# Minibinder design against the bacterial ferric uptake regulation protein

The target is the bacterial ferric uptake regulation protein.

Target sequence: MTDPLIEQLEQNGLKPSYQRVRILGYLLEDESHSTAEDVYQALKQEIPTLALATVYNTLNAFAEKGIIRTLATGRFGTRYDFASDPHAHFICTECRRIYDFHPTFSCDTPELDGFLVQSEDIVLKGICKDCLSK

Starting binder: SSSSIKALATEVEFNGKKYSALALMKPKEDPRTGEYYFRIALLIKADDAPNDDDNWIVRPPRIPFSKIGGDPNNDKAIKKEIKKLAKKVLKEVQ

Here is the predicted structure of the unmutated complex.
């Protein structure tokens, strides 16, 4: 019993899938916008049987359940972000870096009276400050 | 490797049924306010349900440190907040 999370699960009689818990742990730690490959590379040394397909399917299931968000970055793959923070993302079209920001505007508008908003994704695309200063 | 992720489990009763709730929690600082909170993966399963992925409800709540007296080691206060969050989730999925 070398994994503290597994020890705590076992001590409390809760047995969710080991690989699912380890992927959740990675996402809880993550401050970057990881791809499925990033998650796989981070975890494969500790979980030798982990397959990239398992990581991808687990992340998709988590996105369906709303614990993570998917971020499209074109041909460089889907990136994932923990959903609890109300974040907006700026994607640089030159360097493809993703920046988090906190918008000062609200989508609280009379056009949506009587609607139930279930989620909000804000994405700005442009050229970041670092790329503009080249 | 030593993990900074804190795990706490508690039992929750909702509408006469028993559930197990596991919170996997990472301390974070809100960069706008400087306030600390737990980023949480909250896992909930009815005690009488089979242990497979379809029977686990998973949600990403937060617990601000202000709700636990500013002490990330106050397990009693944290479990109280976990129970409250789990009941809210169970109410929403009914």
């Amino acid at each position: 019993m070398t994994d503290p999370l597994i020890e705590q699960l076992e001590q409390n009689g809760l047995k969710p899938s080991y690989q699912r818990v380890r992927i959740l742990g990675y996402l809880l730690e993550d401050e970057s916008h990881s791809t499925a490959e990033d998650v796989y590379q981070a975890l494969k040394q500790e979980i030798p049987t982990l397959a990239l397909a398992t990581v991808y399917n687990t992340l998709n299931a988590f996105a369906e359940k709303g614990i993570i968000r998917t971020l499209a970055t074109g041909r460089f793959g889907t990136r994932y972000d923990f959903a609890s923070d109300p974040h907006a993302h700026f994607i640089c079209t030159e360097c493809r870096r993703i920046y988090d920001f906190h918008p000062t505007f609200s989508c609280d508008t009379p056009e949506l009276d009587g609607f139930l908003v279930q989620s909000e994704d804000i994405v700005l695309k442009g050229i970041c400050k670092d790329c503009l200063s080249k | 490797s030593s993990s900074s992720i804190k795990a706490l489990a508690t039992e929750v009763e909702f509408n006469g049924k028993k559930y197990s709730a596991l919170a996997l929690m990472k301390p974070k600082e809100d960069p706008r306010t400087g306030e600390y909170y737990f980023r949480i993966a909250l896992l909930i399963k009815a005690d009488d349900a089979p242990n497979d992925d379809d029977n686990w409800i998973v949600r990403p709540p937060r617990i601000p440190f202000s709700k636990i007296g500013g002490d990330p080691n106050n397990d009693k206060a944290i479990k109280k907040e976990i129970k409250k969050l789990a009941k809210k989730v169970l109410k929403e999925v009914q």

All structures here are computed, and every gain, loss or tie is an estimate rather than a measurement.

## The second strand and its neighbors

The first step pairs L22R with R59W in the binder and is predicted to diminish binding sharply. Binder Leu22 had rested against target Leu9 and Leu14, while Arg59 only grazed the target. The variant cannot be placed reliably, so no new contacts can be read. Putting a charge between leucines is a plausible cause, though the tryptophan may contribute.

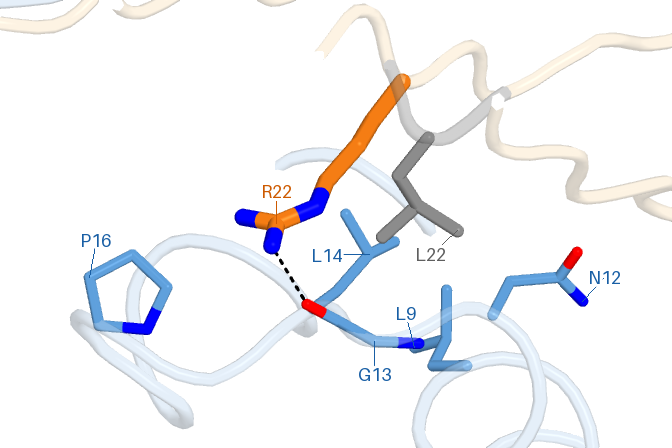
L22R near target Leu9 and Leu14, with the old side chain in gray, the new one in orange and target residues in blue. The close-ups each come from a single predicted structure, whose polar contacts are dashed; only those that persist from model to model count as bonds in the text.

Going back to the starting binder, A7V, L22I and P61G together are predicted to boost binding. Binder Val7 stays against target Gln8, Ile22 keeps target Leu14 but leaves Leu9, and Gly61 remains peripheral. The binder's Leu24 now reaches target Leu9 and Leu28, so better nonpolar packing may explain the gain. All three replacements carry forward as the best design so far.

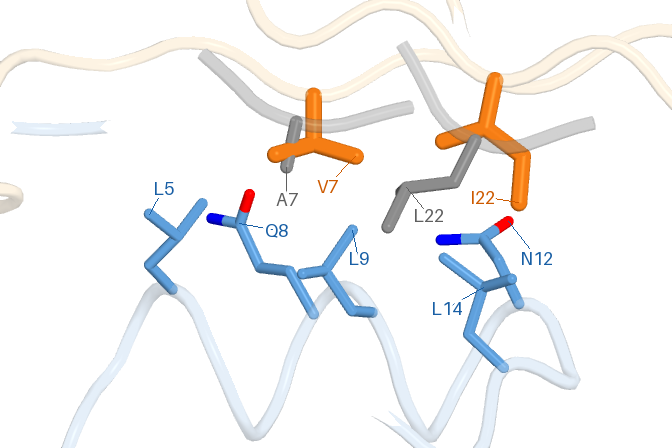
L22I and A7V beside target Gln8, Leu9 and Leu14.

With L24I and R39Y, predicted binding diminishes greatly. Binder Arg39 had hydrogen-bonded to the backbone of target Leu27, Leu28 and Asp30. The binder now docks differently, with Tyr39 on the target's N-terminus and Ile24 against target Leu5, Val21 and Arg22. Tyrosine cannot reproduce arginine's fan of hydrogen-bond donors, which may be why the pose shifts.

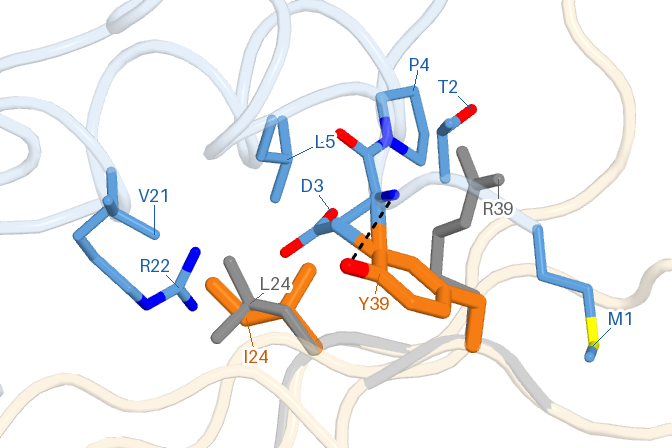
R39Y and L24I near target Met1 to Leu5, Val21 and Arg22, with the old binder overlaid on the new pose.

## The polar rim

The next step, K28Q with R32K and D53E, is predicted to diminish binding. Binder Lys28 had a salt bridge to target Glu31 and hydrogen bonds to the nearby backbone, and neutral Gln28 keeps neither. Binder Lys32 loses the hydrogen bond to target His102. Since Glu53 preserves the salt bridge to target Arg20, the first two replacements are the likelier culprits.

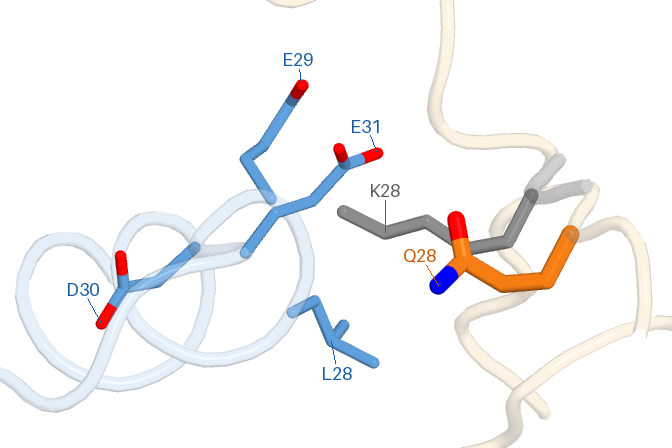
K28Q beside target Leu28 to Glu31.

Combining R32H, R39P and V58W is also predicted to diminish binding. Proline has no hydrogen-bond donor, and binder Pro39 retains only the packing on target Phe82. Binder His32 touches target His102 without bonding to it. The bulky Trp58 adds target Leu24 and Phe62 to its neighbors, apparently too little to offset the polar losses.

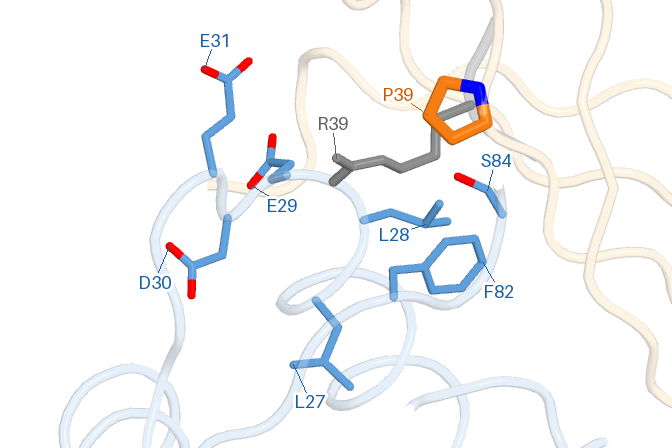
R39P near target Leu27 to Asp30 and Phe82.

I40L and D53F leave predicted binding essentially unchanged and are not kept. Binder position 40 hardly meets the target either way. Phe53 gives up the salt bridge to target Arg20 and instead lies against that arginine, Phe62 and Lys65. Aromatic packing may roughly repay the lost charge pair.

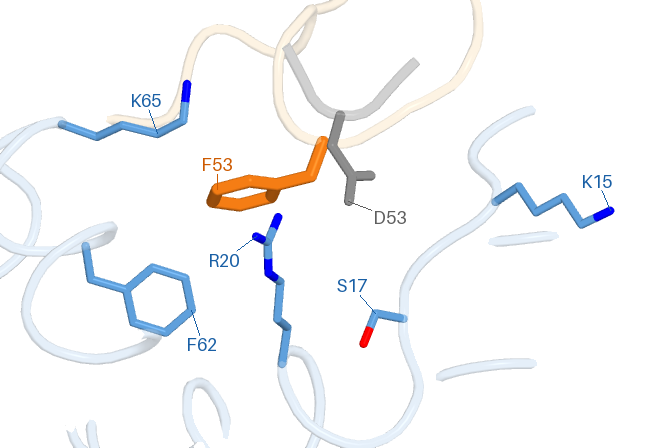
D53F among target Arg20, Phe62 and Lys65.

## The central sheet

A step with L24E, R59H and P60V is predicted to diminish binding severely. Binder Leu24 had sat among target leucines, Arg59 had bonded to the backbone of target Lys65, and Pro60 had rested on target Gly66, Ile67, Ala83 and Ser84. No dependable pose remains. Burying a carboxylate among leucines is probably costly, but the three effects cannot be separated.

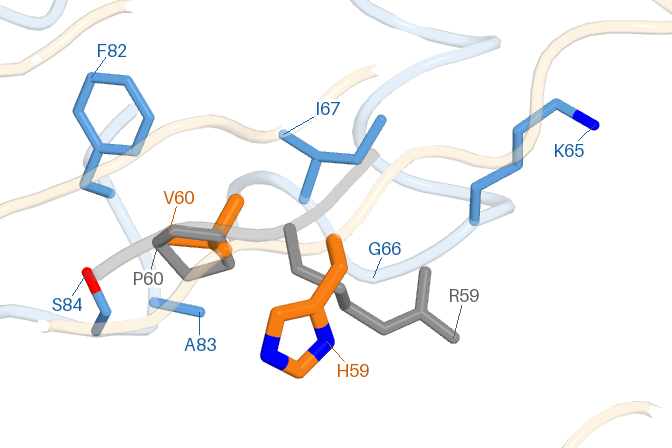
P60V and R59H near target Lys65, Ile67 and Ser84.

Predicted binding also diminishes steeply with R39K, G61M and R62N. Binder Lys39 still packs on target Leu28 and Phe82 but loses arginine's backbone hydrogen bonds, suggesting that positive charge alone is insufficient. Binder Asn62 trades a salt bridge with target Asp85 for hydrogen bonds to Ser84, and Met61 finds almost nothing to touch.

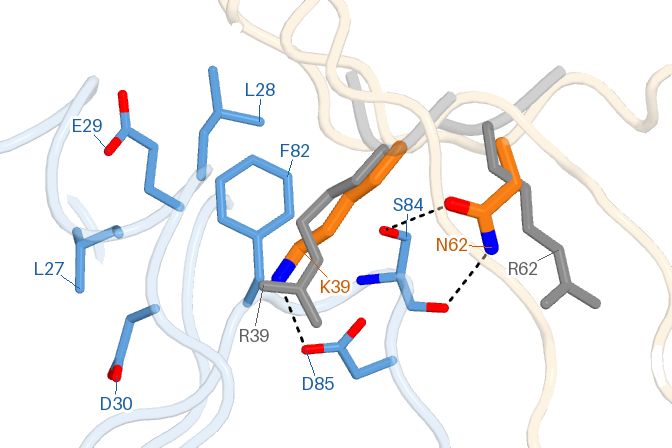
R39K and R62N near target Leu28, Phe82, Ser84 and Asp85.

L24V, Y37W and N51V make no appreciable difference to predicted binding, so the best design so far stands. The shorter binder Val24 holds target Leu5 and Leu28 but misses Leu9. Trp37 and Val51 exchange hydrogen bonds for packing, on target Asp85 and Pro86 and on Lys15 respectively. A new salt bridge from binder Asp54 to target Arg20 may help balance the losses.

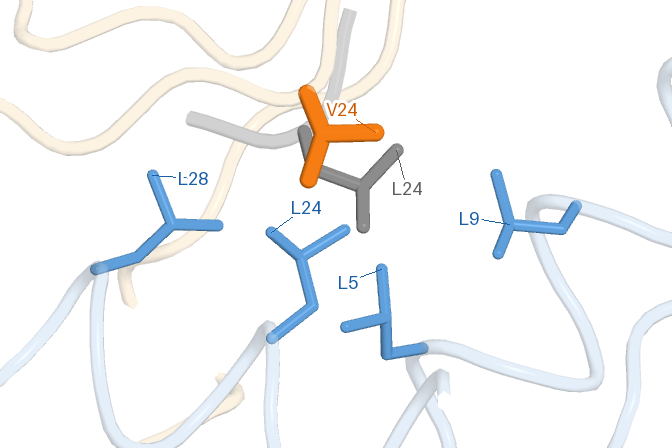
L24V among target Leu5, Leu9, Leu24 and Leu28.

## The first strand and the loops

V7A together with G61K is predicted to diminish binding. Binder Ala7 still meets target Gln8, even adding a backbone hydrogen bond, and Lys61 stays at the margin. Elsewhere, binder Leu24 slips off target Leu28 and Arg59 releases the target Lys65 backbone. The cost may be indirect, since the replaced residues' own contacts do not explain it.

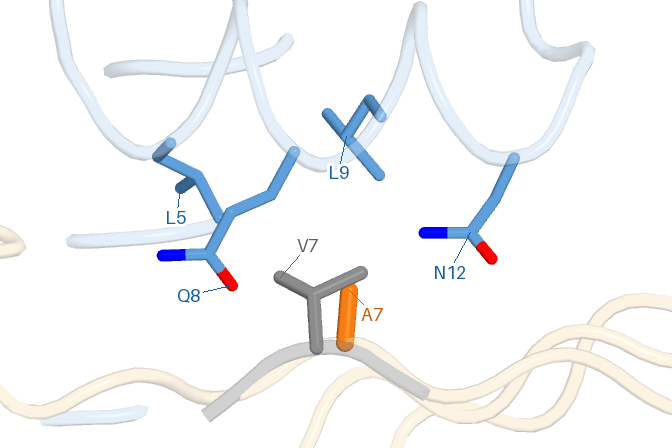
V7A beside target Gln8 and Leu9.

The trio S4W, A9L and D53S is predicted to diminish binding as well. Binder Trp4 forfeits serine's hydrogen bond to target Glu29, and Leu9 touches only target Asn12, as alanine did. Binder Ser53 loses the salt bridge to target Arg20 and, unlike phenylalanine earlier, offers little surface in return.

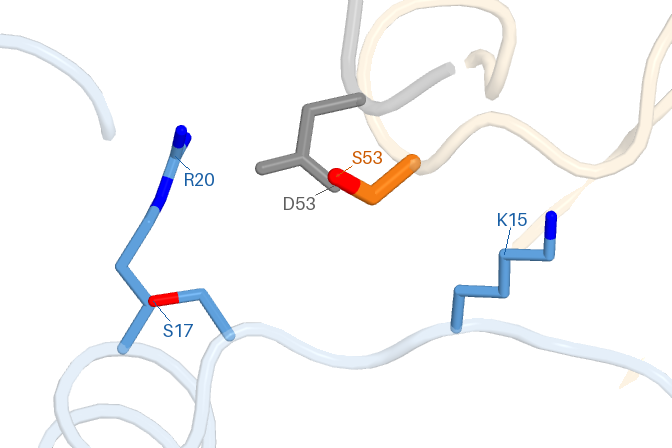
D53S near target Lys15, Ser17 and Arg20.

When S1K, K28N and R32W go in, predicted binding diminishes. Binder Lys1 finds no lasting partner, and Asn28, like glutamine before it, loses the salt bridge to target Glu31 and the backbone bonds. Binder Trp32 lies on target Phe101 and His102 without arginine's hydrogen bond. This edge seems to prefer long, positively charged donors.

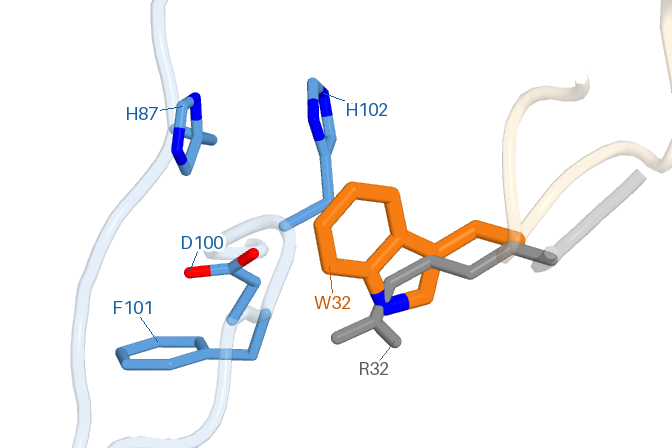
R32W beside target Phe101 and His102.

## The nonpolar face and its borders

Two conservative replacements, L43V and V58I, are predicted to boost binding, and both enter the best design so far. Binder Val43 only skims target Leu14, as leucine did. The longer Ile58 keeps target Lys65 and exchanges Ile67 for Leu24. Binder Lys45 and Asn51 also settle on target Leu14, with Asn51 bonding backbone to backbone with target Lys15, which suggests a closer fit along this loop.

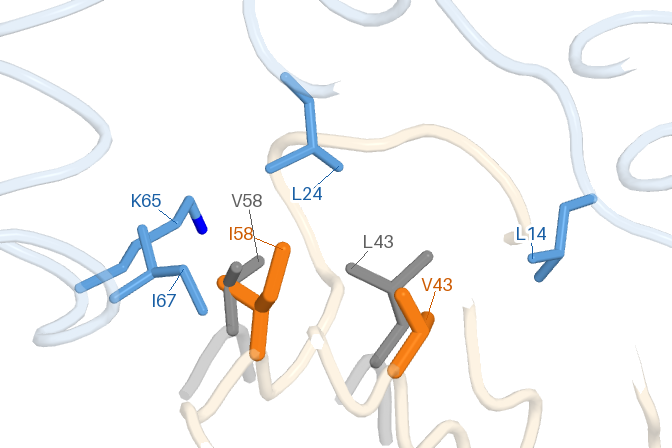
V58I and L43V near target Leu14, Leu24, Lys65 and Ile67.

I5L with A41K is predicted to diminish binding drastically. Binder Ile5 had covered target Leu5, Gly25 and Leu28, and Ala41 had fitted against target Leu24 and Leu28. The model finds no trustworthy arrangement for the variant. A long, charged lysine in alanine's small nonpolar space is the more obvious suspect.

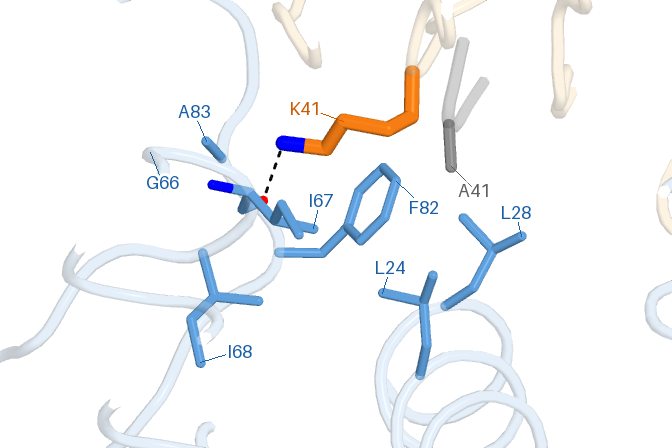
A41K near target Leu24, Leu28 and Ile67.

S1G and L24M are predicted to boost binding, and the pair joins the best design so far. Binder Gly1 drops serine's hydrogen bond to target Asp3. Met24 keeps target Leu5 and Leu9 and reaches Leu24 in place of Leu28, while the backbone of binder Ile5 and Val7 bonds to target Gln8. Flexible, nonpolar methionine may let the neighboring strand seat better.

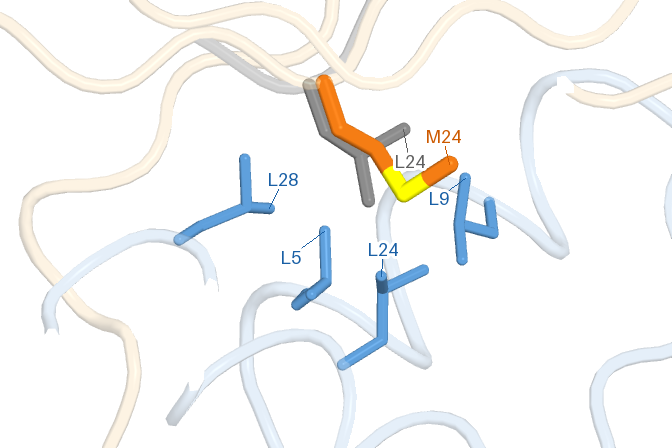
L24M among target Leu5, Leu9, Leu24 and Leu28.

Predicted binding diminishes with A41V and W56Y. Binder Val41 stays on the same target leucines and swaps target Ile67 for Phe82. Trp56 had spanned target Leu14, Pro16 and Val21, with its backbone bonded to Lys65. Tyr56 keeps only Leu14 and bonds to the target Lys15 backbone, so the smaller ring probably covers this patch less well.

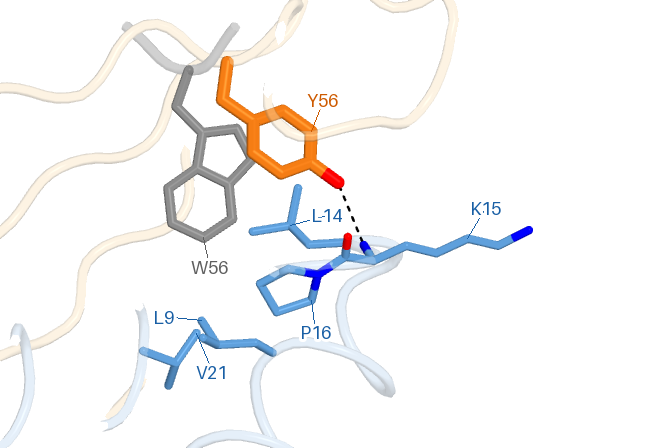
W56Y near target Leu14, Lys15, Pro16 and Val21.

The step combining V43Y, D53W and R62D is predicted to diminish binding. Binder Tyr43 gains target Leu24, and Trp53 exchanges the salt bridge to target Arg20 for packing much like phenylalanine's. Binder Asp62 brings a like charge near target Asp85, and Arg39 loses its salt bridge to that residue. Repulsion may contribute, as may the binder's lost backbone bonds to target Gln8.

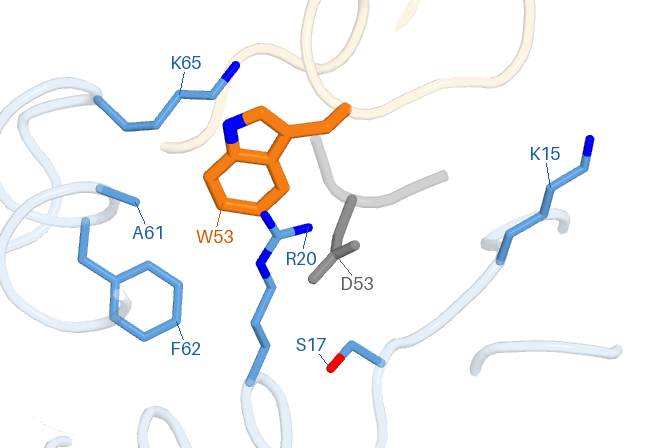
D53W among target Arg20, Phe62 and Lys65.

## The strands at the edges of the sheet

S4L, K6R and V7A are predicted to diminish binding. Binder positions 4 and 6 have little to do with the target before or after. Ala7 keeps its contacts with target Gln8 but cannot reach Leu9 as valine did. This echoes the earlier return to alanine, though neither step tests it alone.

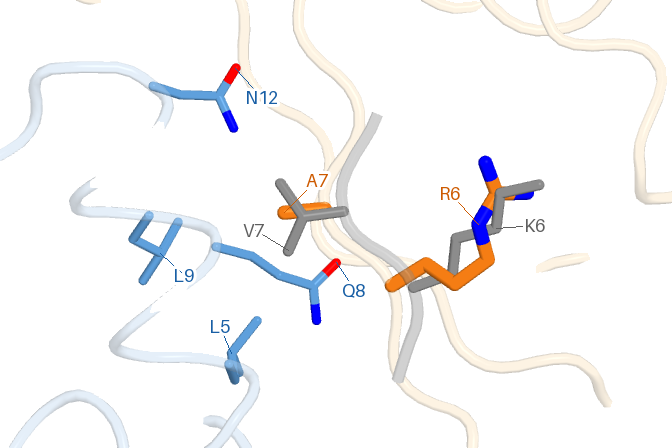
V7A and K6R beside target Gln8 and Leu9.

With K6A, V7I and P60N, binding is predicted to diminish by a wide margin. Binder Ala6 makes no stable contact, and Ile7 adds target Leu5 but loses its backbone bond to Gln8. Binder Asn60 replaces proline's packing on target Ile67 and Ala83 with hydrogen bonds to the target backbone. Those bonds may not repay the loss of a rigid, nonpolar ring.

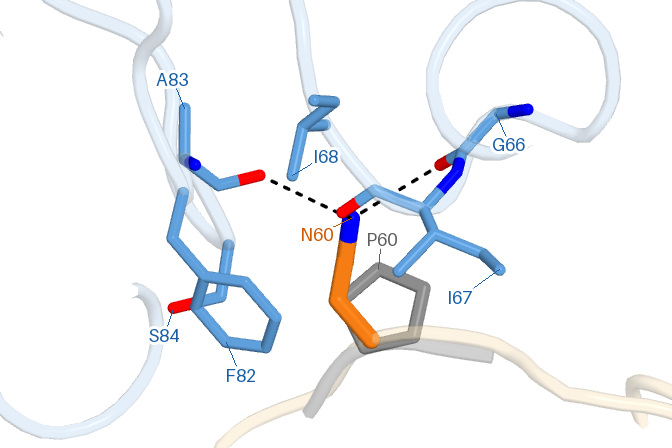
P60N near target Gly66, Ile67, Phe82 and Ala83.

## What the target wants

The best design overall carries S1G, A7V, L22I, L24M, L43V, V58I and P61G. Its interface is confidently modelled, and the replacements together are predicted to boost binding greatly over the start.

Final binder: GSSSIKVLATEVEFNGKKYSAIAMMKPKEDPRTGEYYFRIALVIKADDAPNDDDNWIIRPGRIPFSKIGGDPNNDKAIKKEIKKLAKKVLKEVQ

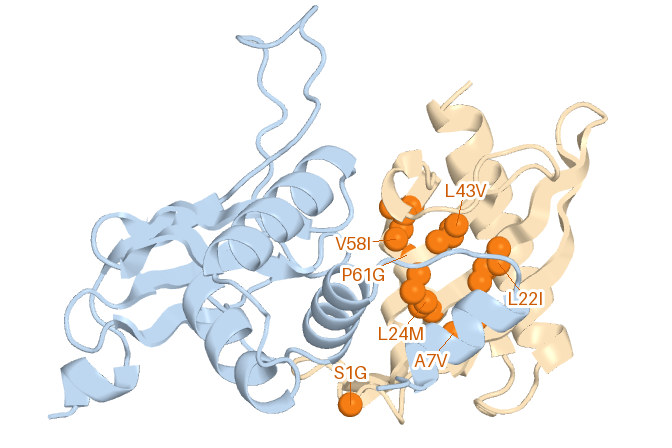
The final complex, with the target in pale blue, the binder in pale orange and side chains changed from the start as orange spheres.

The predictions favor a nonpolar binder face over target Leu5, Leu9, Leu14, Leu24 and Leu28. Binder Ile5, Val7, Ile22 and Met24 supply much of it, with a small alanine at 41 and modest branched side chains at 43 and 58. Binder Trp56 covers target Leu14, Pro16 and Val21, and Pro60 rests on target Ile67 and Phe82. Because replacements came in groups, each individual preference is an inference.

Around that face, the models favor binder Arg39 for the backbone of target Leu27, Leu28 and Asp30, Lys28 for target Glu31, and Arg32 for target His102. Binder Asp53 pairs with target Arg20, although phenylalanine appears tolerable there.

The predictions argue against charges at binder positions 22, 24 and 41, against giving up Arg39 or Pro60, and against neutral residues at 28. They also discourage counting on bulk or extra hydrogen bonds when these displace a contact that already fits.